# Antibody variants against a Paracoccaceae Lrp/AsnC regulator

The starting design was an antibody Fv modelled against a helix and adjoining loop of an Lrp/AsnC family transcriptional regulator from Paracoccaceae.

Target: MTAVFVQFRCTPGKTYEVADAIYDREVVSELFSTSGEYDLIAKIYIPDGQDVGHYLSKALFDIPGIVRTLTTMTFKAF

Starting design: VH: QVQLVQSGAEVKKPGASVKVSCKASGVTLDNKFMNWVRQAPGQGLEWMGDISLYDGDTQYDKKFQGRVTMTRDTSISTAYMELSRLRSDDTAVYYCARSFYGVHSGWSISVWGQGTTVTVSS VL: DIQMTQSPSFLSASVGDRVTITCRASQGIDRYVAWYQQKPEKAPKRLIYAASTLTAGVPSRFSGSGSGTEFTLTISSLQPEDFATYYCQQAYTRLTTFGQGTKLEIK

Predicted complex (target, then binder):
């Protein structure tokens, strides 16, 4: 599995609903609320052989209340 | 998708103990709990208790207090439920079921194991 | 402990019918109700949480409503695969409880 980080901008007042829906999808290892341009950041493991964009879209992006996302790919863990 | 895979069916005599295992595949979350819910033949769902997968904190329904022990081994992603001093009315299907506490969702249960049939007979 | 009382306990209906199942809590639980479907010999499956939020992959013919002490599950047009037993759950406290169940059978 490969880890990626996804940041979520949520509809105002919907951050808790979005966070709980993300947890419910059972693809997230860690989830935090954040300040700044985005409201949430998640660490997500992508199964080997999966297209990252398709996997994330199928798993998460249909959740009501997500306004936009930013996916940060990773190369090496230290 | 997370799957919860439980140990196989058990046949026990009254007075014995049973220990059911529940192995989780996939990622773990800091705020997850493993619930144990049983269902006697033809009956409804009966919550027995839960264990925090993060720190091992347990909460048991009063009916099972003193007879049930819930544990977990995070190194192998496995939770256990042990029920002692078995009686014939402990015959049921025992489910493990995962929840997380959410501000929106509360304590609802998101994923269920396949169930483990425990039969207590003389 | 918070008791959950379901009604009816048994319901007979035809494909295409609109079905409503109710659940009453012994005290206020805000929106913290979940609904489960269980088919014979299978584990329960969550349909709805937070009174009205549909679990991913659950058909839109399922809906939930209510707050406080009274909650409903509605199936707008019953399908053959919907014949099952349905449970409500109070998810307000960690010491959670289930309703006694509603068995939905084909007429």

Nothing was measured in a lab: the structures were predicted, and each effect was judged from the computed interface. Binder residues carry H: (heavy) or L: (light), target residues have no prefix, and numbering is sequential along each chain.

CDR-H3 lay along the helix at Tyr16, Glu17, Asp20, Tyr23 and Asp24, while CDR-H1 covered Tyr23 and the stretch from Glu26 to Ser29. H:Lys32 and H:Arg98 formed salt bridges with Glu26, as did L:Arg46 with Asp24. Each step was made on the template, the best design so far, and compared with it.

## The CDR-H3 glycine and CDR-H1

Step 1, H:Gly102Val, replaced a glycine that only grazed Asp20. Predicted binding was reduced, and the variant could not be placed reliably. The loop may need glycine's small size or backbone freedom here.

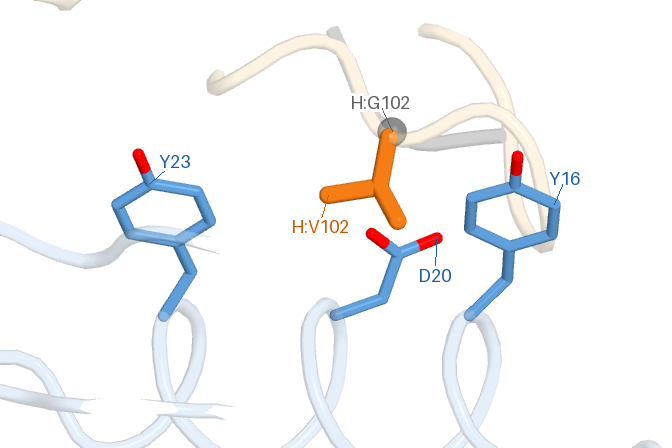
H:Gly102Val overlaid on the template's pose, with the old residue gray, the new one orange, and target Tyr16, Asp20 and Tyr23 blue. Only one of the repeated predictions is pictured each time, with dashes for its possible hydrogen bonds; the discussion ignores those that don't recur across predictions.

Step 2 made H:Val27Leu, where the valine rested against the target's Val27, Ser29 and Tyr45. The replacement was predicted to be damaging. No dependable complex emerged, but leucine's longer reach may have fitted this patch poorly.

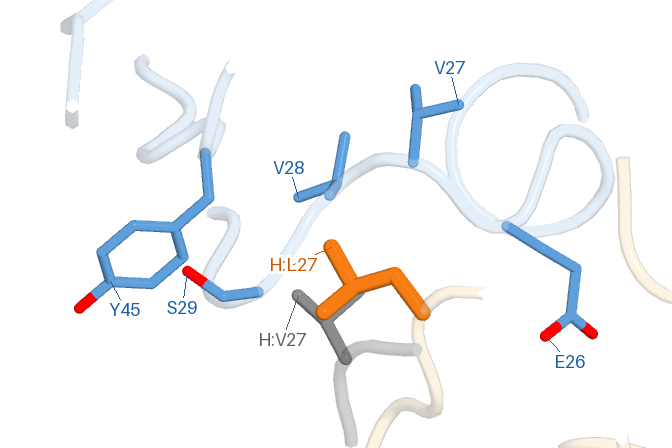
H:Val27Leu beside target Val27, Ser29 and Tyr45.

Step 3 tried H:Val27Ile against the same three target residues. This also reduced predicted binding, leaving the pose uncertain. Isoleucine keeps valine's branching near the backbone, so extra bulk seemed the likelier problem in both variants.

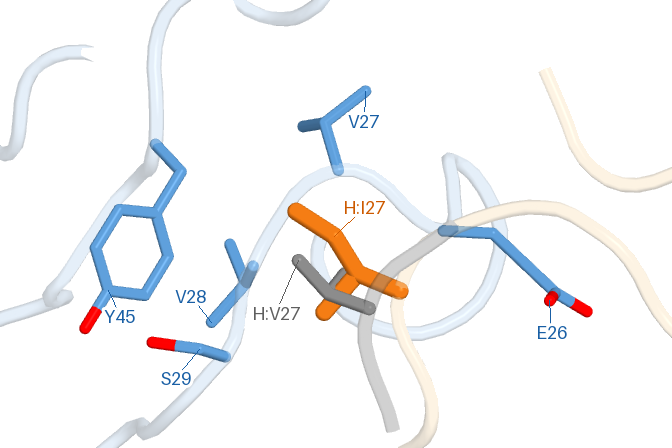
H:Val27Ile beside target Val27, Ser29 and Tyr45.

Step 4 combined H:Leu29Ser and H:Lys32Ile. The leucine had touched Tyr23, Val28 and Ser29, and the lysine had paired with Glu26. Together they were predicted to be damaging, with no clear binding mode. Losing the salt bridge was a plausible cause, though neither replacement was tested alone.

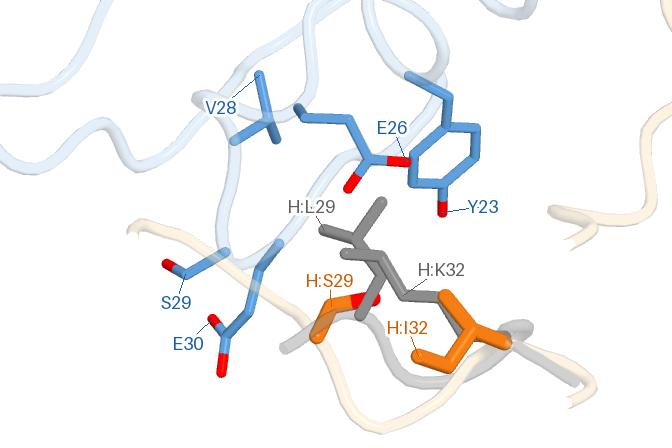
H:Leu29Ser and H:Lys32Ile overlaid near Tyr23, Glu26, Val28 and Ser29.

In step 5, H:Lys32Tyr changed only that partner of Glu26. Predicted binding was reduced and the placement became doubtful. A neutral ring probably could not stand in for a positive charge beside the carboxylate.

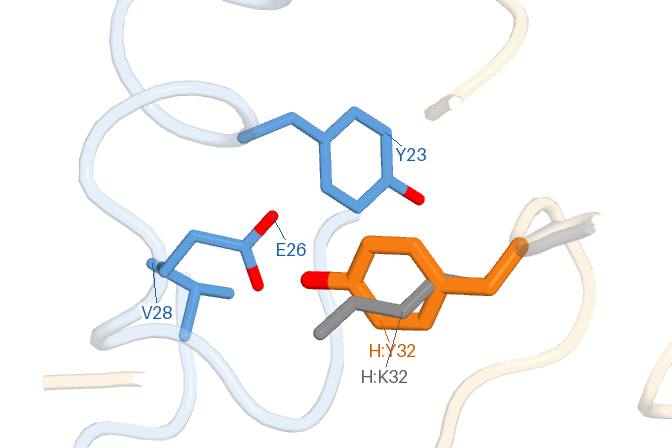
H:Lys32Tyr overlaid near Tyr23, Glu26 and Val28.

## CDR-H3 and the acidic helix

Step 6, H:Phe100Val, replaced a ring lying across Asp20, Tyr23 and Asp24. It was predicted to be damaging. The model offered no trustworthy pose, but valine was probably too short to cover the same face of the helix.

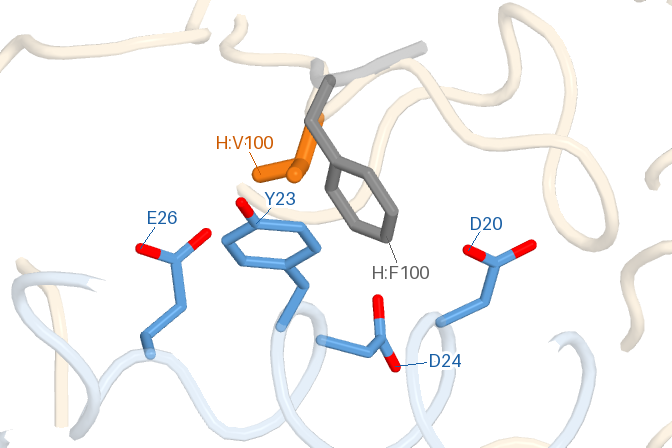
H:Phe100Val overlaid near Asp20, Tyr23 and Asp24.

Step 7 paired H:Ser105Arg with H:Ser110Asn. The first serine had leaned on Asp20 and hydrogen-bonded to it through its backbone; the second had hydrogen-bonded to Glu26. The pair reduced predicted binding and left the contacts unresolved. Either larger side chain may have crowded its site, despite arginine's complementary charge.

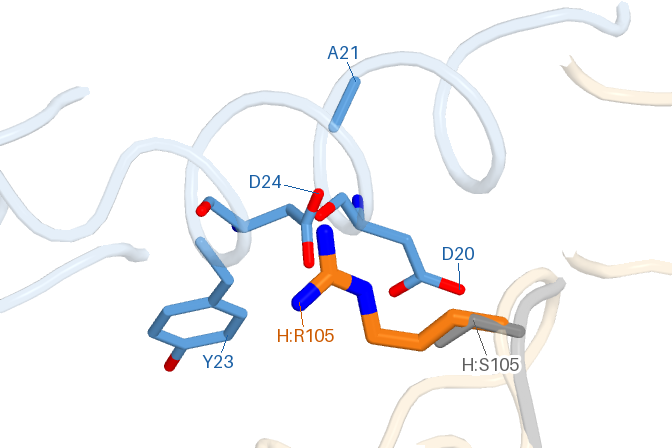
H:Ser105Arg overlaid near Asp20, Ala21 and Asp24.

Step 8 introduced H:Val103Pro, where valine touched Tyr16 and made a backbone hydrogen bond to Asp20. Proline was predicted to be damaging, and no firm pose resulted. It lacks a backbone NH, so it probably could not donate that bond.

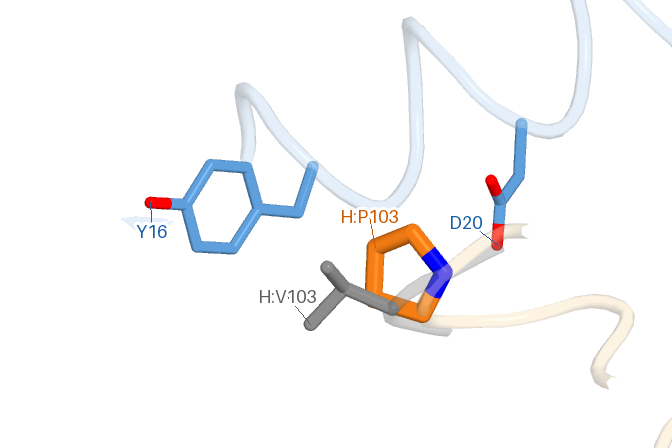
H:Val103Pro with Tyr16 and Asp20.

In step 9, H:Ser110Asp replaced the serine bonded to Glu26. Predicted binding was reduced. Although the geometry was uncertain, repulsion between neighbouring carboxylates was a reasonable explanation. The starting design remained the template.

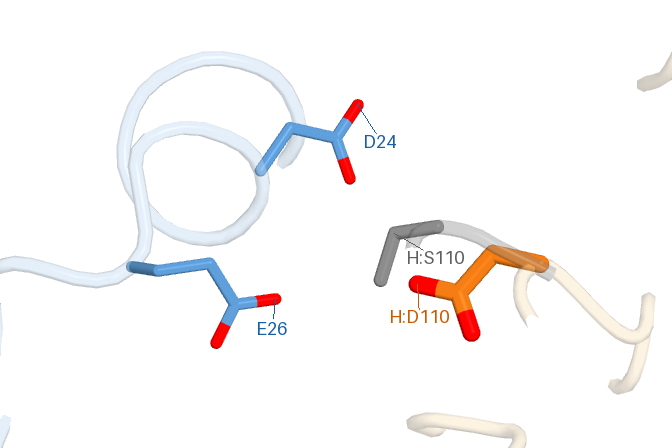
H:Ser110Asp with Asp24 and Glu26.

Step 10 made H:His104Tyr. The histidine had sat against Glu17 and Asp20, with its backbone bonded to Asp20. The replacement was predicted to be advantageous and entered the template. Tyrosine kept those contacts and also reached Tyr16, suggesting that its larger ring covered the helix better.

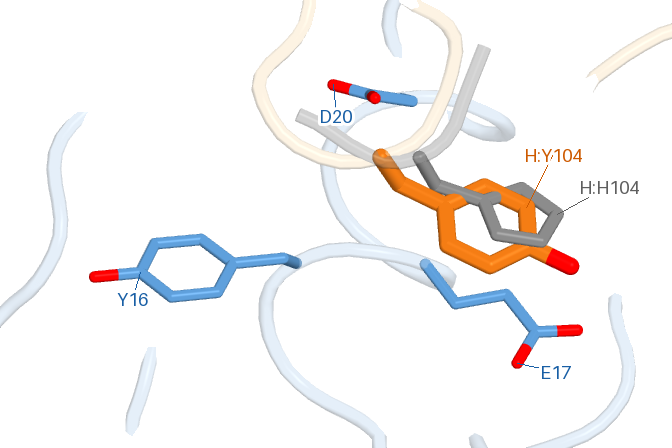
H:His104Tyr with Tyr16, Glu17 and Asp20.

Step 11 combined H:Tyr104Phe, at the ring on Tyr16, Glu17 and Asp20, with L:Tyr49Phe, at a framework residue that brushed Ala21 and Asp24. Predicted binding was reduced. H:Phe104 kept the tyrosine's contacts and L:Phe49 still brushed Asp24, so the contacts explained little. Either missing hydroxyl could have mattered.

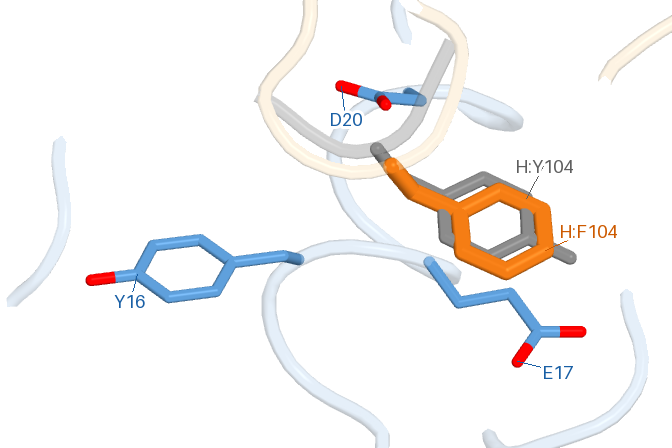
H:Tyr104Phe with Tyr16, Glu17 and Asp20.

Step 12 brought together H:Gly102Asn, at the glycine skimming Asp20, and H:Tyr104Pro, at the tyrosine covering the helix. They were predicted to be severely damaging, with no credible pose. Proline would remove both the ring and the backbone bond to Asp20, and losing glycine may also have strained the loop.

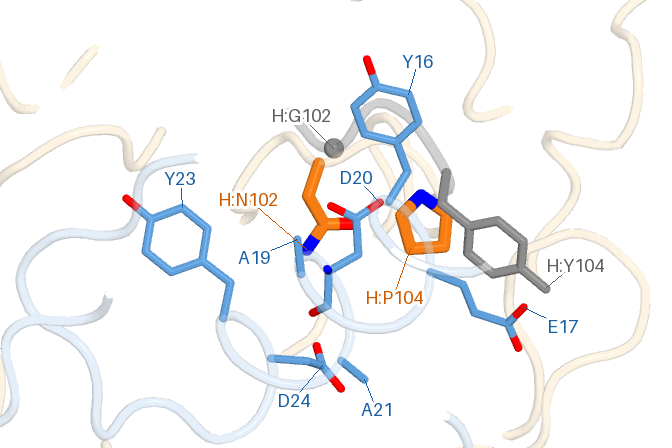
H:Tyr104Pro and H:Gly102Asn overlaid near Tyr16, Glu17, Asp20 and Tyr23.

Step 13 changed the same tyrosine through H:Tyr104Asp and added L:Thr53Trp, at a CDR-L2 residue in marginal contact with Glu17. Predicted binding was greatly reduced, and the Fv had no settled position. Aspartate may have been repelled by Glu17 and Asp20, while tryptophan may have been too bulky.

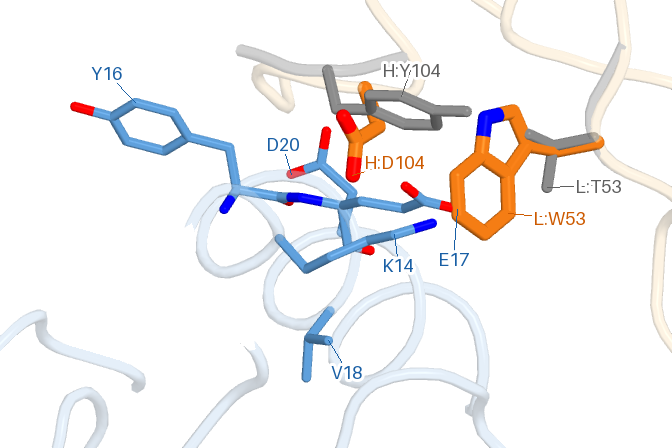
H:Tyr104Asp and L:Thr53Trp overlaid near Tyr16, Glu17 and Asp20.

## Around Asp20, Tyr23 and Glu26

Step 14 altered both salt-bridge partners of Glu26, through H:Lys32Arg and H:Arg98Gln. The combination was predicted to be highly damaging and gave no reliable complex. Losing the charge at H:98 was the likelier cause, since arginine preserved it at H:32, but the two effects were not separated.

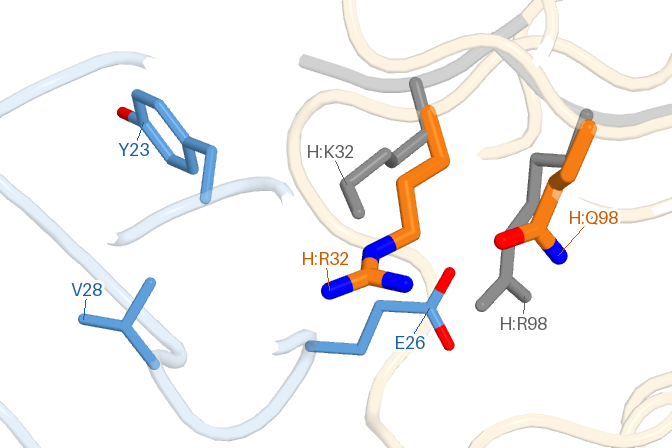
H:Lys32Arg and H:Arg98Gln with Tyr23, Glu26 and Val28.

Step 15 combined H:Lys32Asn and H:Phe100Arg, replacing the lysine paired with Glu26 and the ring spanning Asp20, Tyr23 and Asp24. Predicted binding was reduced. H:Arg100 formed a salt bridge with Asp20 and still touched Tyr23, but H:Asn32 found no lasting partner and H:Asn31 lost its contact with Tyr23. The new charge pair apparently did not repay the losses.

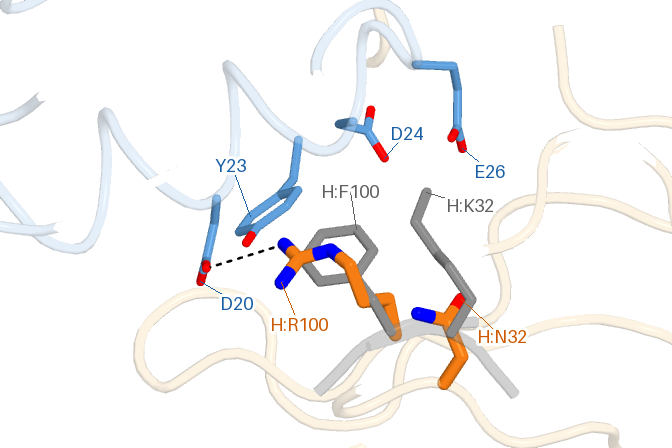
H:Phe100Arg and H:Lys32Asn with Asp20, Tyr23, Asp24 and Glu26.

In step 16, H:Tyr104Arg replaced the ring resting on Tyr16, Glu17 and Asp20. It sharply reduced predicted binding, and no convincing pose remained. Despite the acidic neighbours, this position seemed to need aromatic packing more than positive charge.

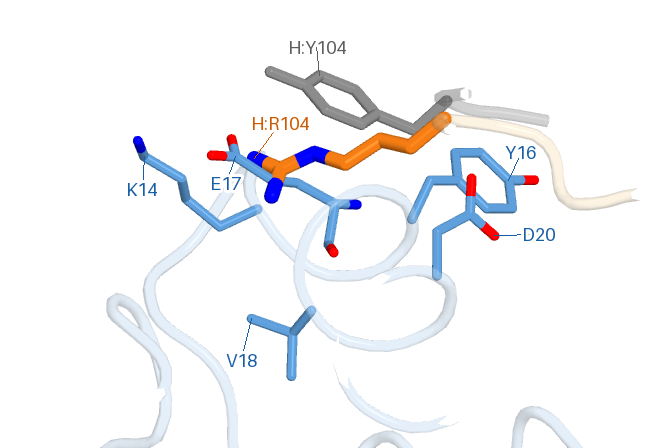
H:Tyr104Arg overlaid near Tyr16, Glu17 and Asp20.

Step 17 made H:Leu29Asn. In the current template, unlike the starting design, the leucine had no consistent contact with the target. Predicted binding was greatly improved, and the variant became the template. Asparagine hydrogen-bonded to Tyr23 and the Val28 backbone while resting against Tyr23 and Ser29. H:Lys32 also gained contact with Tyr23 and a bond to its backbone, although H:Asn31 no longer leaned on that residue. The amide probably anchored CDR-H1 through polar groups that leucine could not satisfy.

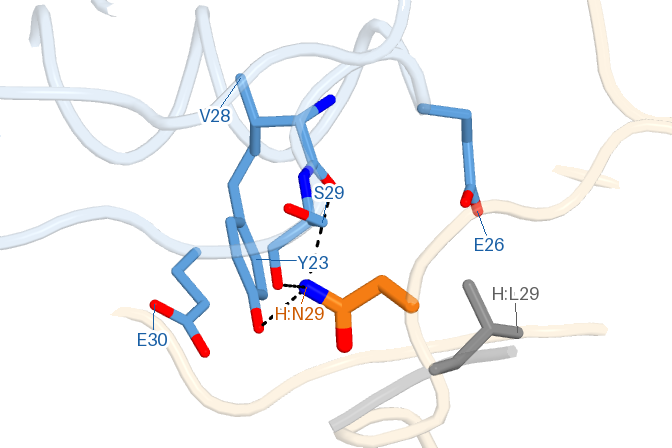
H:Leu29Asn with Tyr23, Val28 and Ser29.

Step 18 combined H:Lys32Arg and H:Ser105Met. The lysine had engaged Glu26 and Tyr23, while the serine lay against Asp20 and bonded to it through both backbone and side chain. The pair was predicted to be advantageous and was carried forward. Arginine kept the lysine's contacts and added a hydrogen bond to the Tyr23 side chain. Methionine gave up the hydroxyl's bond, kept the backbone bond and stretched across Asp20 and Asp24. H:Asn29 stopped packing against Tyr23 but stayed bonded to it. The longer reach of either new residue could have accounted for the gain.

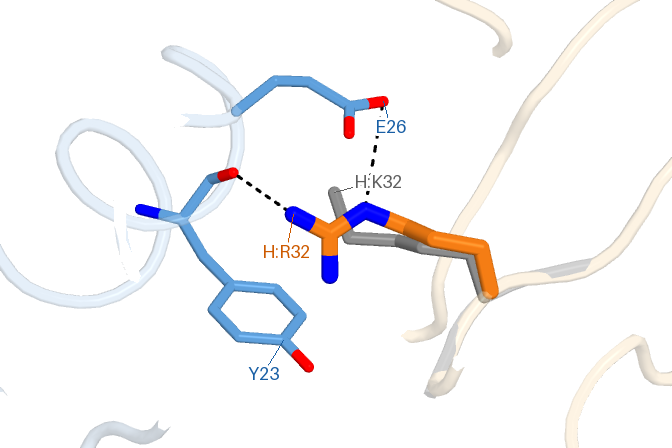
H:Lys32Arg with Tyr23 and Glu26.

## The whole interface

The best design carried H:Leu29Asn, H:Lys32Arg, H:His104Tyr and H:Ser105Met. Its interface was confidently modelled, and its predicted binding was greatly improved over the start.

Best design: VH: QVQLVQSGAEVKKPGASVKVSCKASGVTNDNRFMNWVRQAPGQGLEWMGDISLYDGDTQYDKKFQGRVTMTRDTSISTAYMELSRLRSDDTAVYYCARSFYGVYMGWSISVWGQGTTVTVSS VL: DIQMTQSPSFLSASVGDRVTITCRASQGIDRYVAWYQQKPEKAPKRLIYAASTLTAGVPSRFSGSGSGTEFTLTISSLQPEDFATYYCQQAYTRLTTFGQGTKLEIK

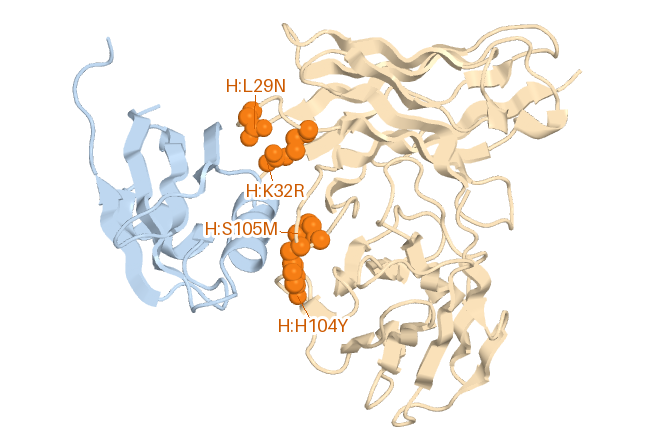
The final complex, with the target pale blue, the binder pale orange and side chains that differ from the start as orange spheres.

Along the helix, the predictions favored a CDR-H3 that held Asp20 through the backbones of H:Val103, H:Tyr104 and H:Met105, with glycine retained at H:102. They preferred phenylalanine at H:100 and tyrosine at H:104, although the latter's contact with Tyr16 did not persist in the final model.

Around Tyr23 and the adjoining loop, they favored hydrogen bonding from asparagine at H:29 and, in the best combination, arginine at H:32. H:Asn31 also bonded to Tyr23, and H:Thr28 to the backbones of Glu26 and Val28. Positive side chains at H:32 and H:98 paired with Glu26, while L:Arg46, which was never varied, paired with Asp24.

The predictions disfavored variants with proline at H:103 or H:104, aspartate at H:104 or H:110, a larger aliphatic residue at H:27, or a neutral residue at H:32 or H:98. Positive charge alone was not enough for this acidic surface, since variants with arginine at H:100, H:104 or H:105 all had reduced predicted binding.